# Substitutions in a minibinder against a NUDIX hydrolase

NUDIX hydrolase target: MVRYKNPEPTADVIIETRDEEGRDAVYLIRRKNFPPGWALPGGFVDYGETVENAAVREAREETGLEVKLKYLLGVYSDPNRDPRGHRISCVYVAEVVGGSPGAADDAADLKKFALDSLPPDDEIAFDHSRILKDYLRARSSRR

Starting minibinder: GEFSRTGFTSDEMYEAKQKAYAIVRMAKEGASPGQIAAALAQLTPDQRYVAEYELEAGLAARDDPDAIDPNSPDDRRRRQ

Backbone model:
């Protein structure tokens, strides 16, 4: 065999924010395509690009926000985590340093969720409910 | 949520989604109806409920490459 079938690397970003009531929150995006549900902003790492740069770029492209990465939460690599293909995600936690979530056509698909009011697990796409659970645990340890 | 009738814990929901997604990938890759039916038969009833829901959603989507998907690496049509 001279051809390899490799998983594709992606980056996803937990963008920390506060809601209108001052509660700690994160941004999620309502997916328009399969699989339906809420998801973290993210996408493929382009060839020649670092995972860190992909995370920042995808945050900007999908939310209009400029972010600074705080830390790598983890690498999520279950072969079946994405129904579209075998994809590995490097997930970063980030803070907002600029930009604004615009009123663009896709702005209604971006929403802040207080950490104590995240969507139910079955309304979260991919493995992102587990990622968010890990984030809550890691956040407690780092505070 | 859509699967609340299952009573799944977070870990059970994760496992059910992984199993469902594996079947969606089989279908995407051209598995026959008989192969899909056999895979579904391996699941518990609640897992099968999740898998049938995800399979129907995935088949309805039909891999439309023009659809905008903020979380899809393939959805780069928005580069202007």
């Amino acid at each position: 065999m001279v051809r390899y079938k490799n998983p594709e690397p992606t980056a996803d970003v937990i963008i920390e924010t506060r809601d209108e009531e001052g509660r700690d929150a994160v941004y999620l995006i309502r997916r328009k395509n399969f699989p339906p549900g809420w998801a973290l902003p993210g996408g493929f790492v382009d060839y020649g690009e670092t995972v860190e740069n992909a995370a920042v770029r995808e945050a900007r492209e999908e939310t209009g926000l400029e972010v600074k990465l705080k830390y790598l939460l983890g690498v999520y690599s279950d072969p079946n985590r994405d129904p579209r293909g075998h994809r590995i995600s490097c997930v970063y936690v980030a803070e907002v340093v600029g930009g604004s979530p615009g009123a663009a056509d896709d702005a209604a698909d971006l929403k802040k969720f207080a950490l104590d009011s995240l969507p139910p697990d079955d309304e979260i796409a991919f493995d992102h409910s587990r990622i968010l659970k890990d984030y809550l645990r890691a956040r407690s340890s780092r505070r | 949520g859509e699967f609340s009738r299952t009573g799944f814990t977070s870990d059970e929901m994760y496992e059910a989604k992984q199993k469902a997604y594996a079947i969606v990938r089989m279908a995407k890759e051209g598995a026959s109806p008989g192969q899909i039916a056999a895979a579904l038969a391996q699941l518990t009833p609640d897992q099968r409920y999740v898998a049938e829901y995800e399979l129907e959603a995935g088949l309805a989507a039909r891999d439309d490459p023009d659809a905008i998907d903020p979380n899809s690496p393939d959805d780069r049509r928005r580069r202007q």

None of these binders was made or assayed; all structures and binding outcomes are computed predictions.

## 1. Y21K

The starting design served as the first reference. Y21K replaced binder Tyr21 in helix 1, which lay against target Asn80, Arg81, Pro83 and Phe126 and hydrogen-bonded to the Phe126 backbone. The candidate ranked far worse. It could not be placed reliably on the target, probably because a flexible, charged lysine cannot reproduce a ring's broad packing surface.

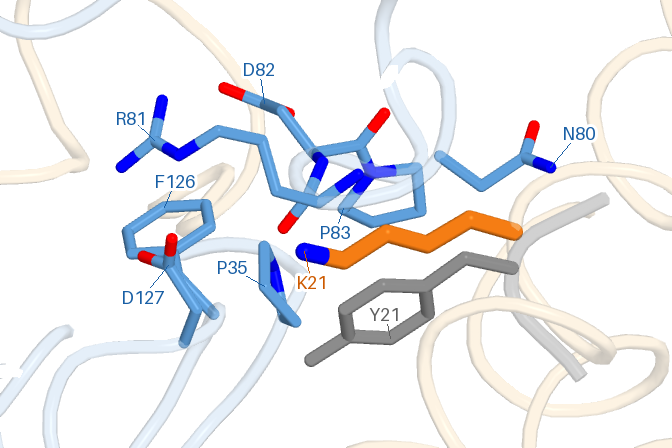
Y21K is overlaid on the reference pose, with the old side chain gray, the new one orange and target residues, including Asn80, Pro83 and Phe126, blue. Each close-up shows one of several predicted models, with close polar atoms joined by dashes; the text follows the consensus of the predictions, so the two can differ.

## 2. Y21Q and R25L

Y21Q changed the same tyrosine, while R25L replaced binder Arg25, one turn along, which hydrogen-bonded to target Asn80 and the Pro79 backbone and touched Pro83 and Gly85. The pair greatly underperformed in silico and gave no dependable complex. Losing the ring, the arginine's hydrogen bonds or both could have been responsible.

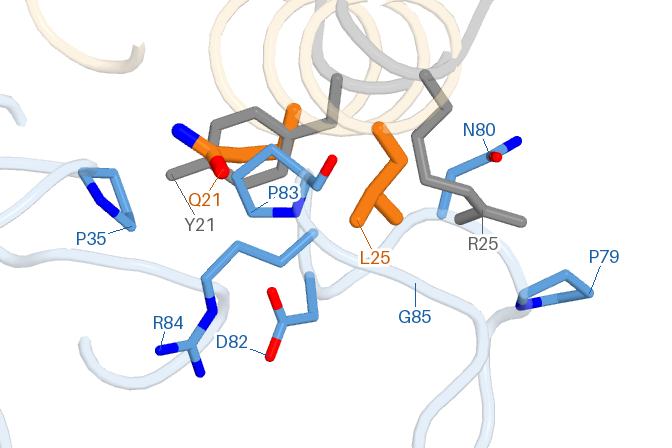
Y21Q and R25L are superimposed on the reference pose near target Pro79, Asn80 and Pro83.

## 3. F3S

F3S altered the binder's N-terminal loop, where Phe3 rested against target Asp122 and bonded to it through the binder backbone. This candidate ranked far below the reference, its placement uncertain. Serine offers the same backbone groups, so the missing side-chain packing was the likelier cause.

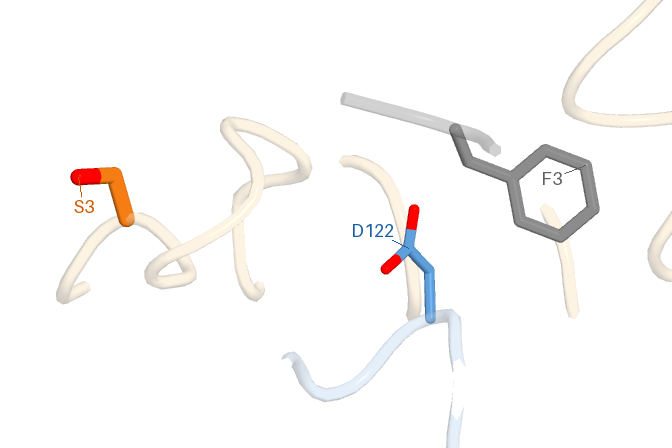
F3S is overlaid on the reference pose beside target Asp122.

## 4. G1I

G1I enlarged binder Gly1, which only grazed target Asp122 and Glu123. The ranking hardly moved, and the reference stayed. The isoleucine found no lasting contact, perhaps because the chain end was mobile.

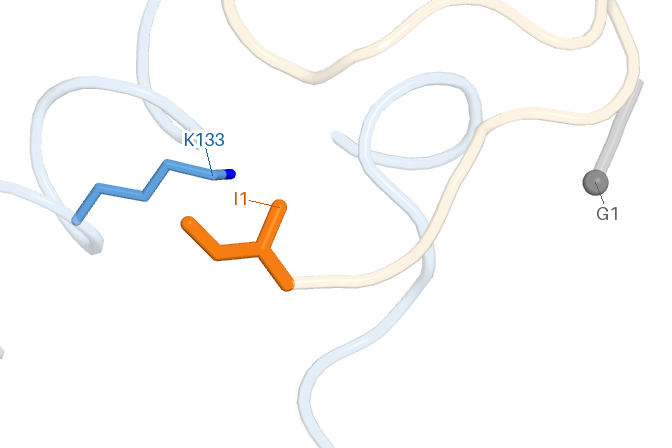
G1I appears with target Lys133, the old binder laid onto the new pose.

## 5. G58Y

G58Y put a ring on binder helix 3, where Gly58 had scarcely reached target Phe34. The candidate outperformed the starting design in silico and became the reference.

Binder Tyr58 packed against target Phe34, and the pose shifted. Binder Ile68 met target Asn33, and binder Arg76 gained a salt bridge to target Glu8 and contact with Phe44, while binder Ala61 left target Phe34. Covering an aromatic loop residue with another ring plausibly helped, as may the new contacts elsewhere.

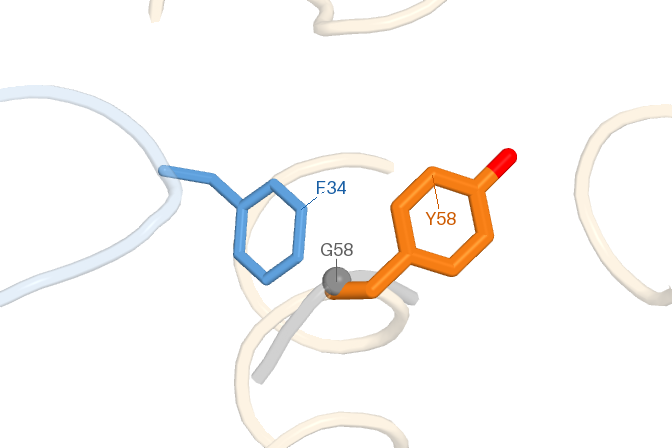
G58Y is shown beside target Phe34.

## 6. R79Y

R79Y changed binder Arg79, a loop residue whose backbone hydrogen-bonded to target Arg31. The candidate ranked level with the reference and was not kept. The tyrosine merely brushed target Arg31 and Glu62, and binder Tyr53 and Ala57 lost contact with target Pro36. The lost interactions apparently contributed little.

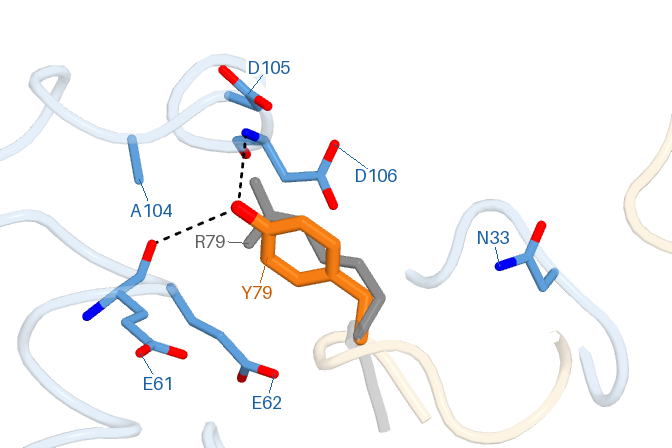
R79Y appears with target residues including Asn33, Glu62 and Asp105.

## 7. E2I and S72D

E2I and S72D changed two binder loop residues. In the reference, Glu2 made only glancing contact with target Asp122, and binder Ser72 had no consistent partner. The pair ranked better, and both substitutions were carried forward.

Binder Ile2 packed against target Asp122 and formed a backbone hydrogen bond to it, whereas binder Asp72 remained unengaged. In the shifted pose, binder Tyr14 bonded to target Asp78, and binder Gln18 and Arg25 engaged target Asn80. Binder Ser4 and Ser10 released target Asp122 and Lys133, respectively. Removing a negative charge beside an acidic target loop may have helped, but neither substitution was tried alone.

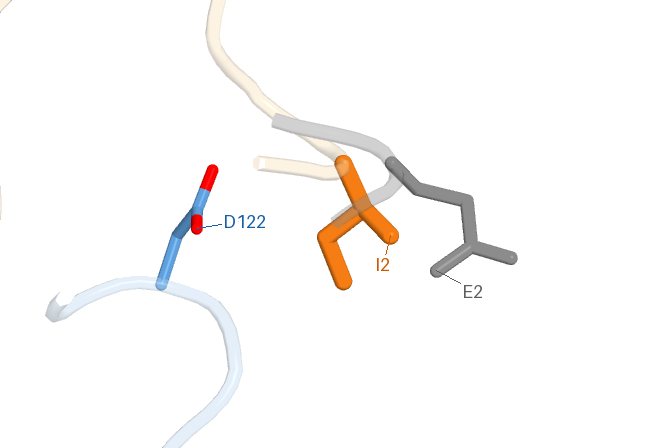
E2I is shown next to target Asp122.

## 8. K17F and R78K

K17F replaced binder Lys17 in helix 1, which hydrogen-bonded to the backbone of target Ile124. R78K changed binder Arg78 in helix 4, which lacked a stable contact. Together they ranked far worse, leaving no trustworthy pose. A rigid ring crowding the target loop seemed a likelier cause than the conservative exchange, although the effects were not separated.

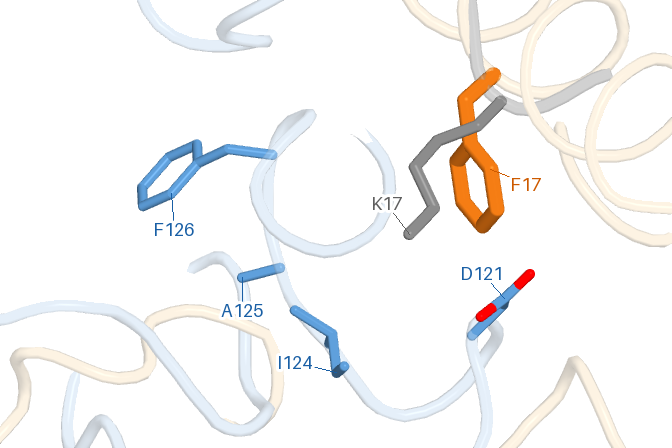
K17F is overlaid on the reference pose near target Ile124, Ala125 and Phe126.

## 9. Y21K

Y21K was now applied to the updated reference, in which binder Tyr21 touched its earlier partners plus target Asp82. Again the candidate underperformed severely in silico, with no reliable placement. The intervening gains apparently could not compensate for losing this ring.

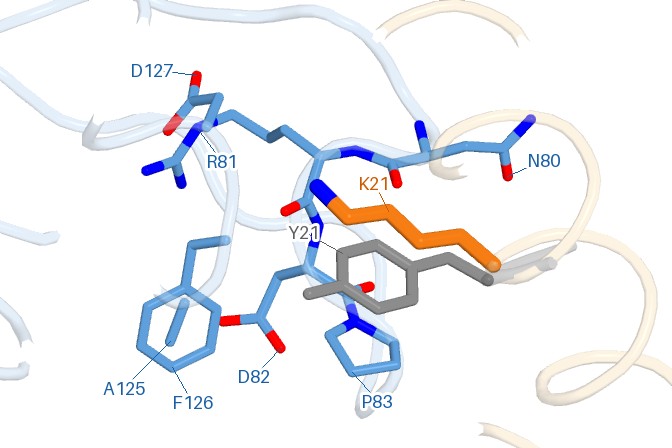
Y21K is superimposed on the reference pose among target residues including Asp82, Pro83 and Phe126.

## 10. R78N

R78N removed the charge of binder Arg78, which had no regular target partner. The rank was essentially unchanged, so the reference stood. Asparagine was equally unengaged, suggesting a tolerant position. Elsewhere, binder Arg25 gained a hydrogen bond to the target Asp82 backbone, and binder Glu29 lost its salt bridge to target Lys5.

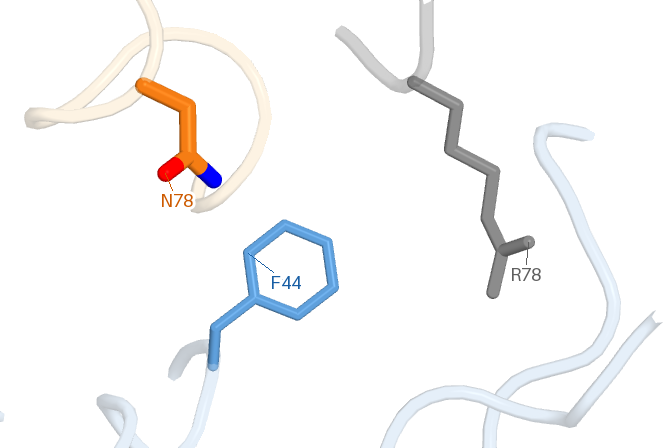
R78N appears with target Phe44, the old binder laid onto the new pose.

## 11. F3N and K17Y

F3N removed the binder ring lying against target Asp122, and K17Y replaced the binder lysine bonded to target Ile124. This combination ranked far worse and yielded no credible complex. Either change could have been responsible, since each echoed an earlier candidate: a small polar residue at binder position 3, or a ring at 17.

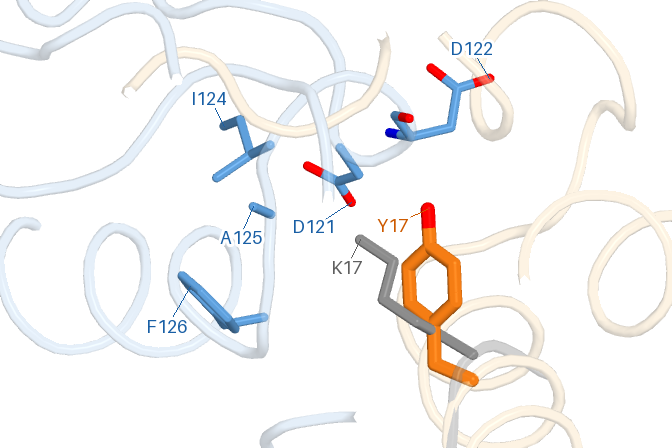
K17Y is overlaid on the reference pose near target Asp121, Ile124 and Phe126.

## 12. V24Y

V24Y enlarged binder Val24 in helix 1, which nestled against target Phe34 and Pro83. In silico, the candidate underperformed by a wide margin. Its pose was uncertain, and tyrosine was probably too large for the space that valine occupied.

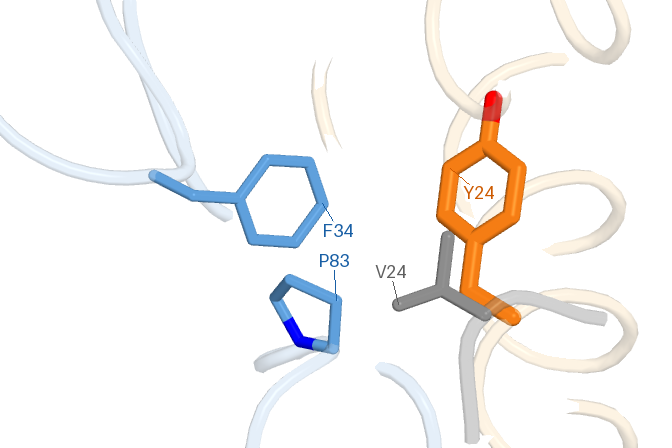
V24Y is shown with target Phe34 and Pro83.

## 13. K17M

K17M removed the amine through which binder Lys17 bonded to the target Ile124 backbone. The candidate ranked about the same and was not adopted. Methionine made no persistent contact, and binder Arg25 lost its bond to target Asn80. The lysine's hydrogen bond thus appeared dispensable, suggesting that any harm from rings here came from their shape.

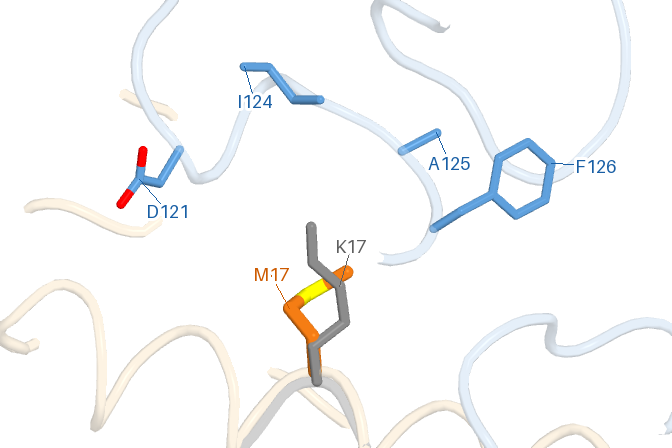
K17M appears near target Asp121, Ile124 and Phe126.

## 14. V24I

V24I added one carbon to binder Val24, beside target Phe34 and Pro83. It ranked on a par with the reference, which was retained. Isoleucine preserved both contacts, consistent with room for modest growth but not for tyrosine. Binder Tyr14 traded its bond to target Asp78 for packing against Asp127, and binder Lys17 reached the target Phe126 backbone.

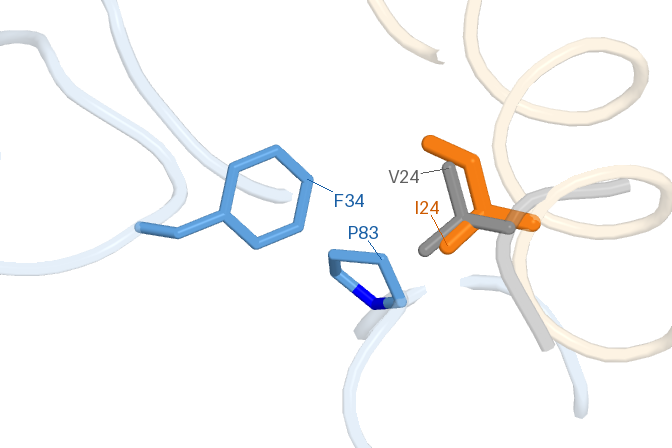
V24I is shown with target Phe34 and Pro83.

## 15. F3K and A67Y

F3K replaced the binder ring at target Asp122, while A67Y enlarged binder Ala67, a loop residue that skimmed target Asn33. The candidate ranked worse.

Binder Lys3 kept both interactions with target Asp122 and added a salt bridge to Asp121, while binder Tyr67 found no lasting partner. Binder Lys17 gained a bond to the target Phe126 backbone, but binder Tyr14, Arg25 and Glu29 lost polar links to target Asp78, Asn80 and Lys5, respectively. These losses, attributable to neither substitution alone, may have outweighed the gains.

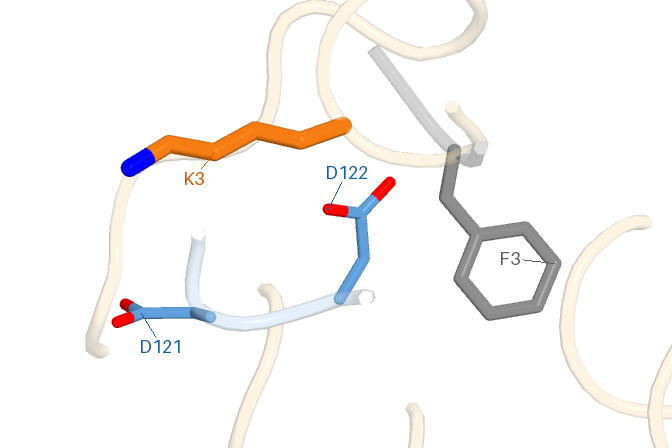
F3K appears beside target Asp121 and Asp122.

## 16. R76W

R76W replaced binder Arg76 in helix 4, which now touched target Phe44 and formed a salt bridge with Asp46. Neither the rank nor the reference changed appreciably. Tryptophan held no steady contact, and binder Glu29 lost target Lys5. New contacts from binder Ser10, Tyr14 and Gln18 to target Lys133, Asp127 and Arg81, respectively, may have compensated.

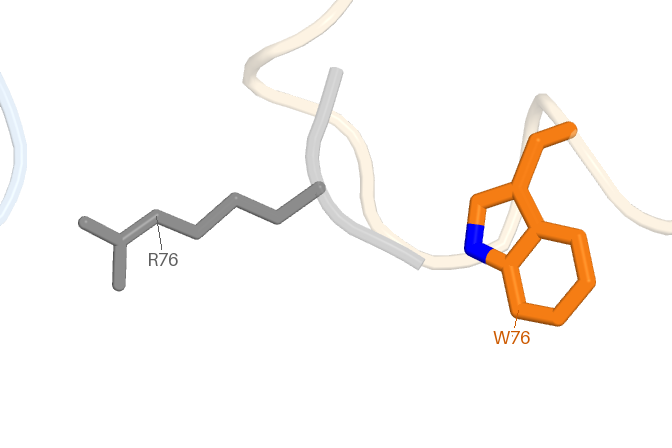
R76W is shown with the old binder laid onto the new pose and no target residue close enough to draw.

## 17. R76M and R78Y

R76M removed the same binder arginine from target Phe44 and Asp46, and R78Y replaced the unengaged binder Arg78. The pair ranked alongside the reference and was not kept. Neither new side chain settled on the target, although binder Ser10 met target Lys133 and binder Arg25 bonded to the target Asp82 backbone. Both replaced arginines appeared expendable.

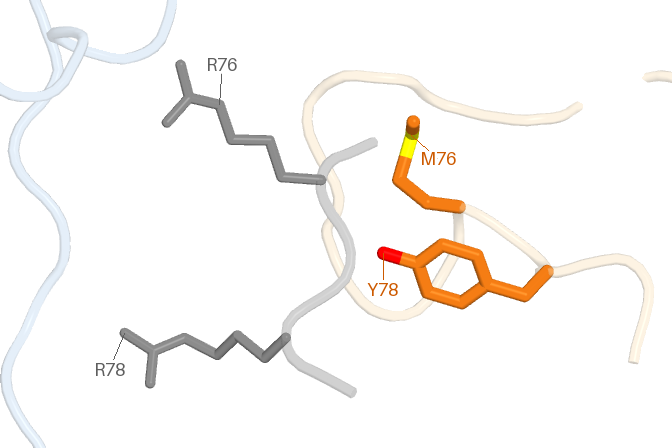
R76M and R78Y appear with the old binder laid onto the new pose and no target residue within drawing range.

## 18. E54Y

E54Y changed binder Glu54 in helix 3, which lightly touched target Phe34 and Pro35. The candidate outperformed the reference in silico and replaced it. Binder Tyr54 packed against target Pro35, and binder Tyr53 against target Pro36. Binder Tyr14 also met target Asp127, and binder Lys17 bonded to the target Phe126 backbone. Aromatic rings stack well on proline, so tyrosine probably suited this nonpolar loop better than a carboxylate did.

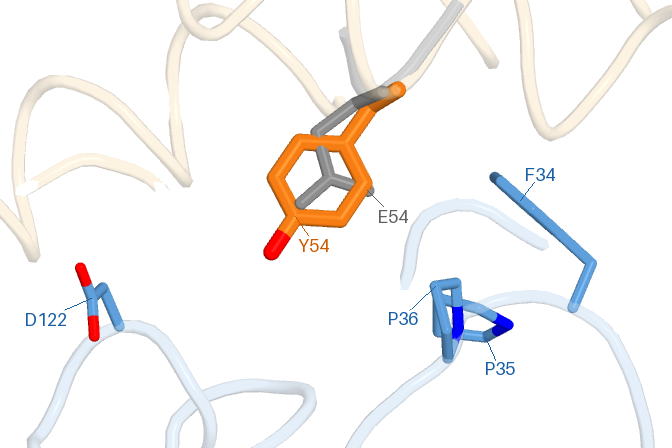
E54Y is shown with target Phe34, Pro35, Pro36 and Asp122.

## The final design and what the predictions favor

Candidate 18, carrying E2I, E54Y, G58Y and S72D, was the best overall. It ranked far better than the start and had a confidently predicted interface.

Final minibinder: GIFSRTGFTSDEMYEAKQKAYAIVRMAKEGASPGQIAAALAQLTPDQRYVAEYYLEAYLAARDDPDAIDPNDPDDRRRRQ

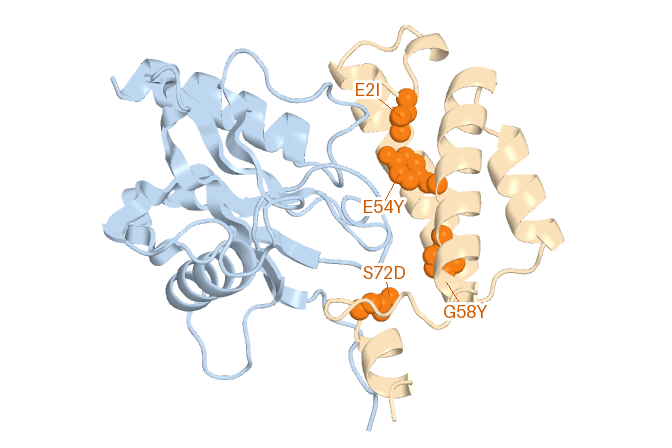
The final complex shows the target in pale blue, the binder in pale orange and the side chains that differ from the start as orange spheres.

The predictions favor a binder anchored by helix 1, with Tyr21 spanning the target's Asn80–Pro83 loop and Phe126. Binder position 24 suits a compact, branched side chain, valine or isoleucine, against target Phe34 and Pro83, and binder position 17 accepts flexible lysine or methionine. On helix 3, tyrosines at 54 and 58 are favored for covering target Pro35 and Phe34. Beside target Asp122, the predictions favor binder Phe3 and possibly a nonpolar residue at position 2, although Ile2 was assessed only together with Asp72.

Substitutions to avoid in the binder are lysine at 21, serine at 3 and tyrosine at 24. Rings at 17 are also suspect, on evidence from paired substitutions only. Changes at binder positions 1, 76, 78 and 79 offered no predicted gain, and added bulk was favored where it found target surface to cover and had room to fit.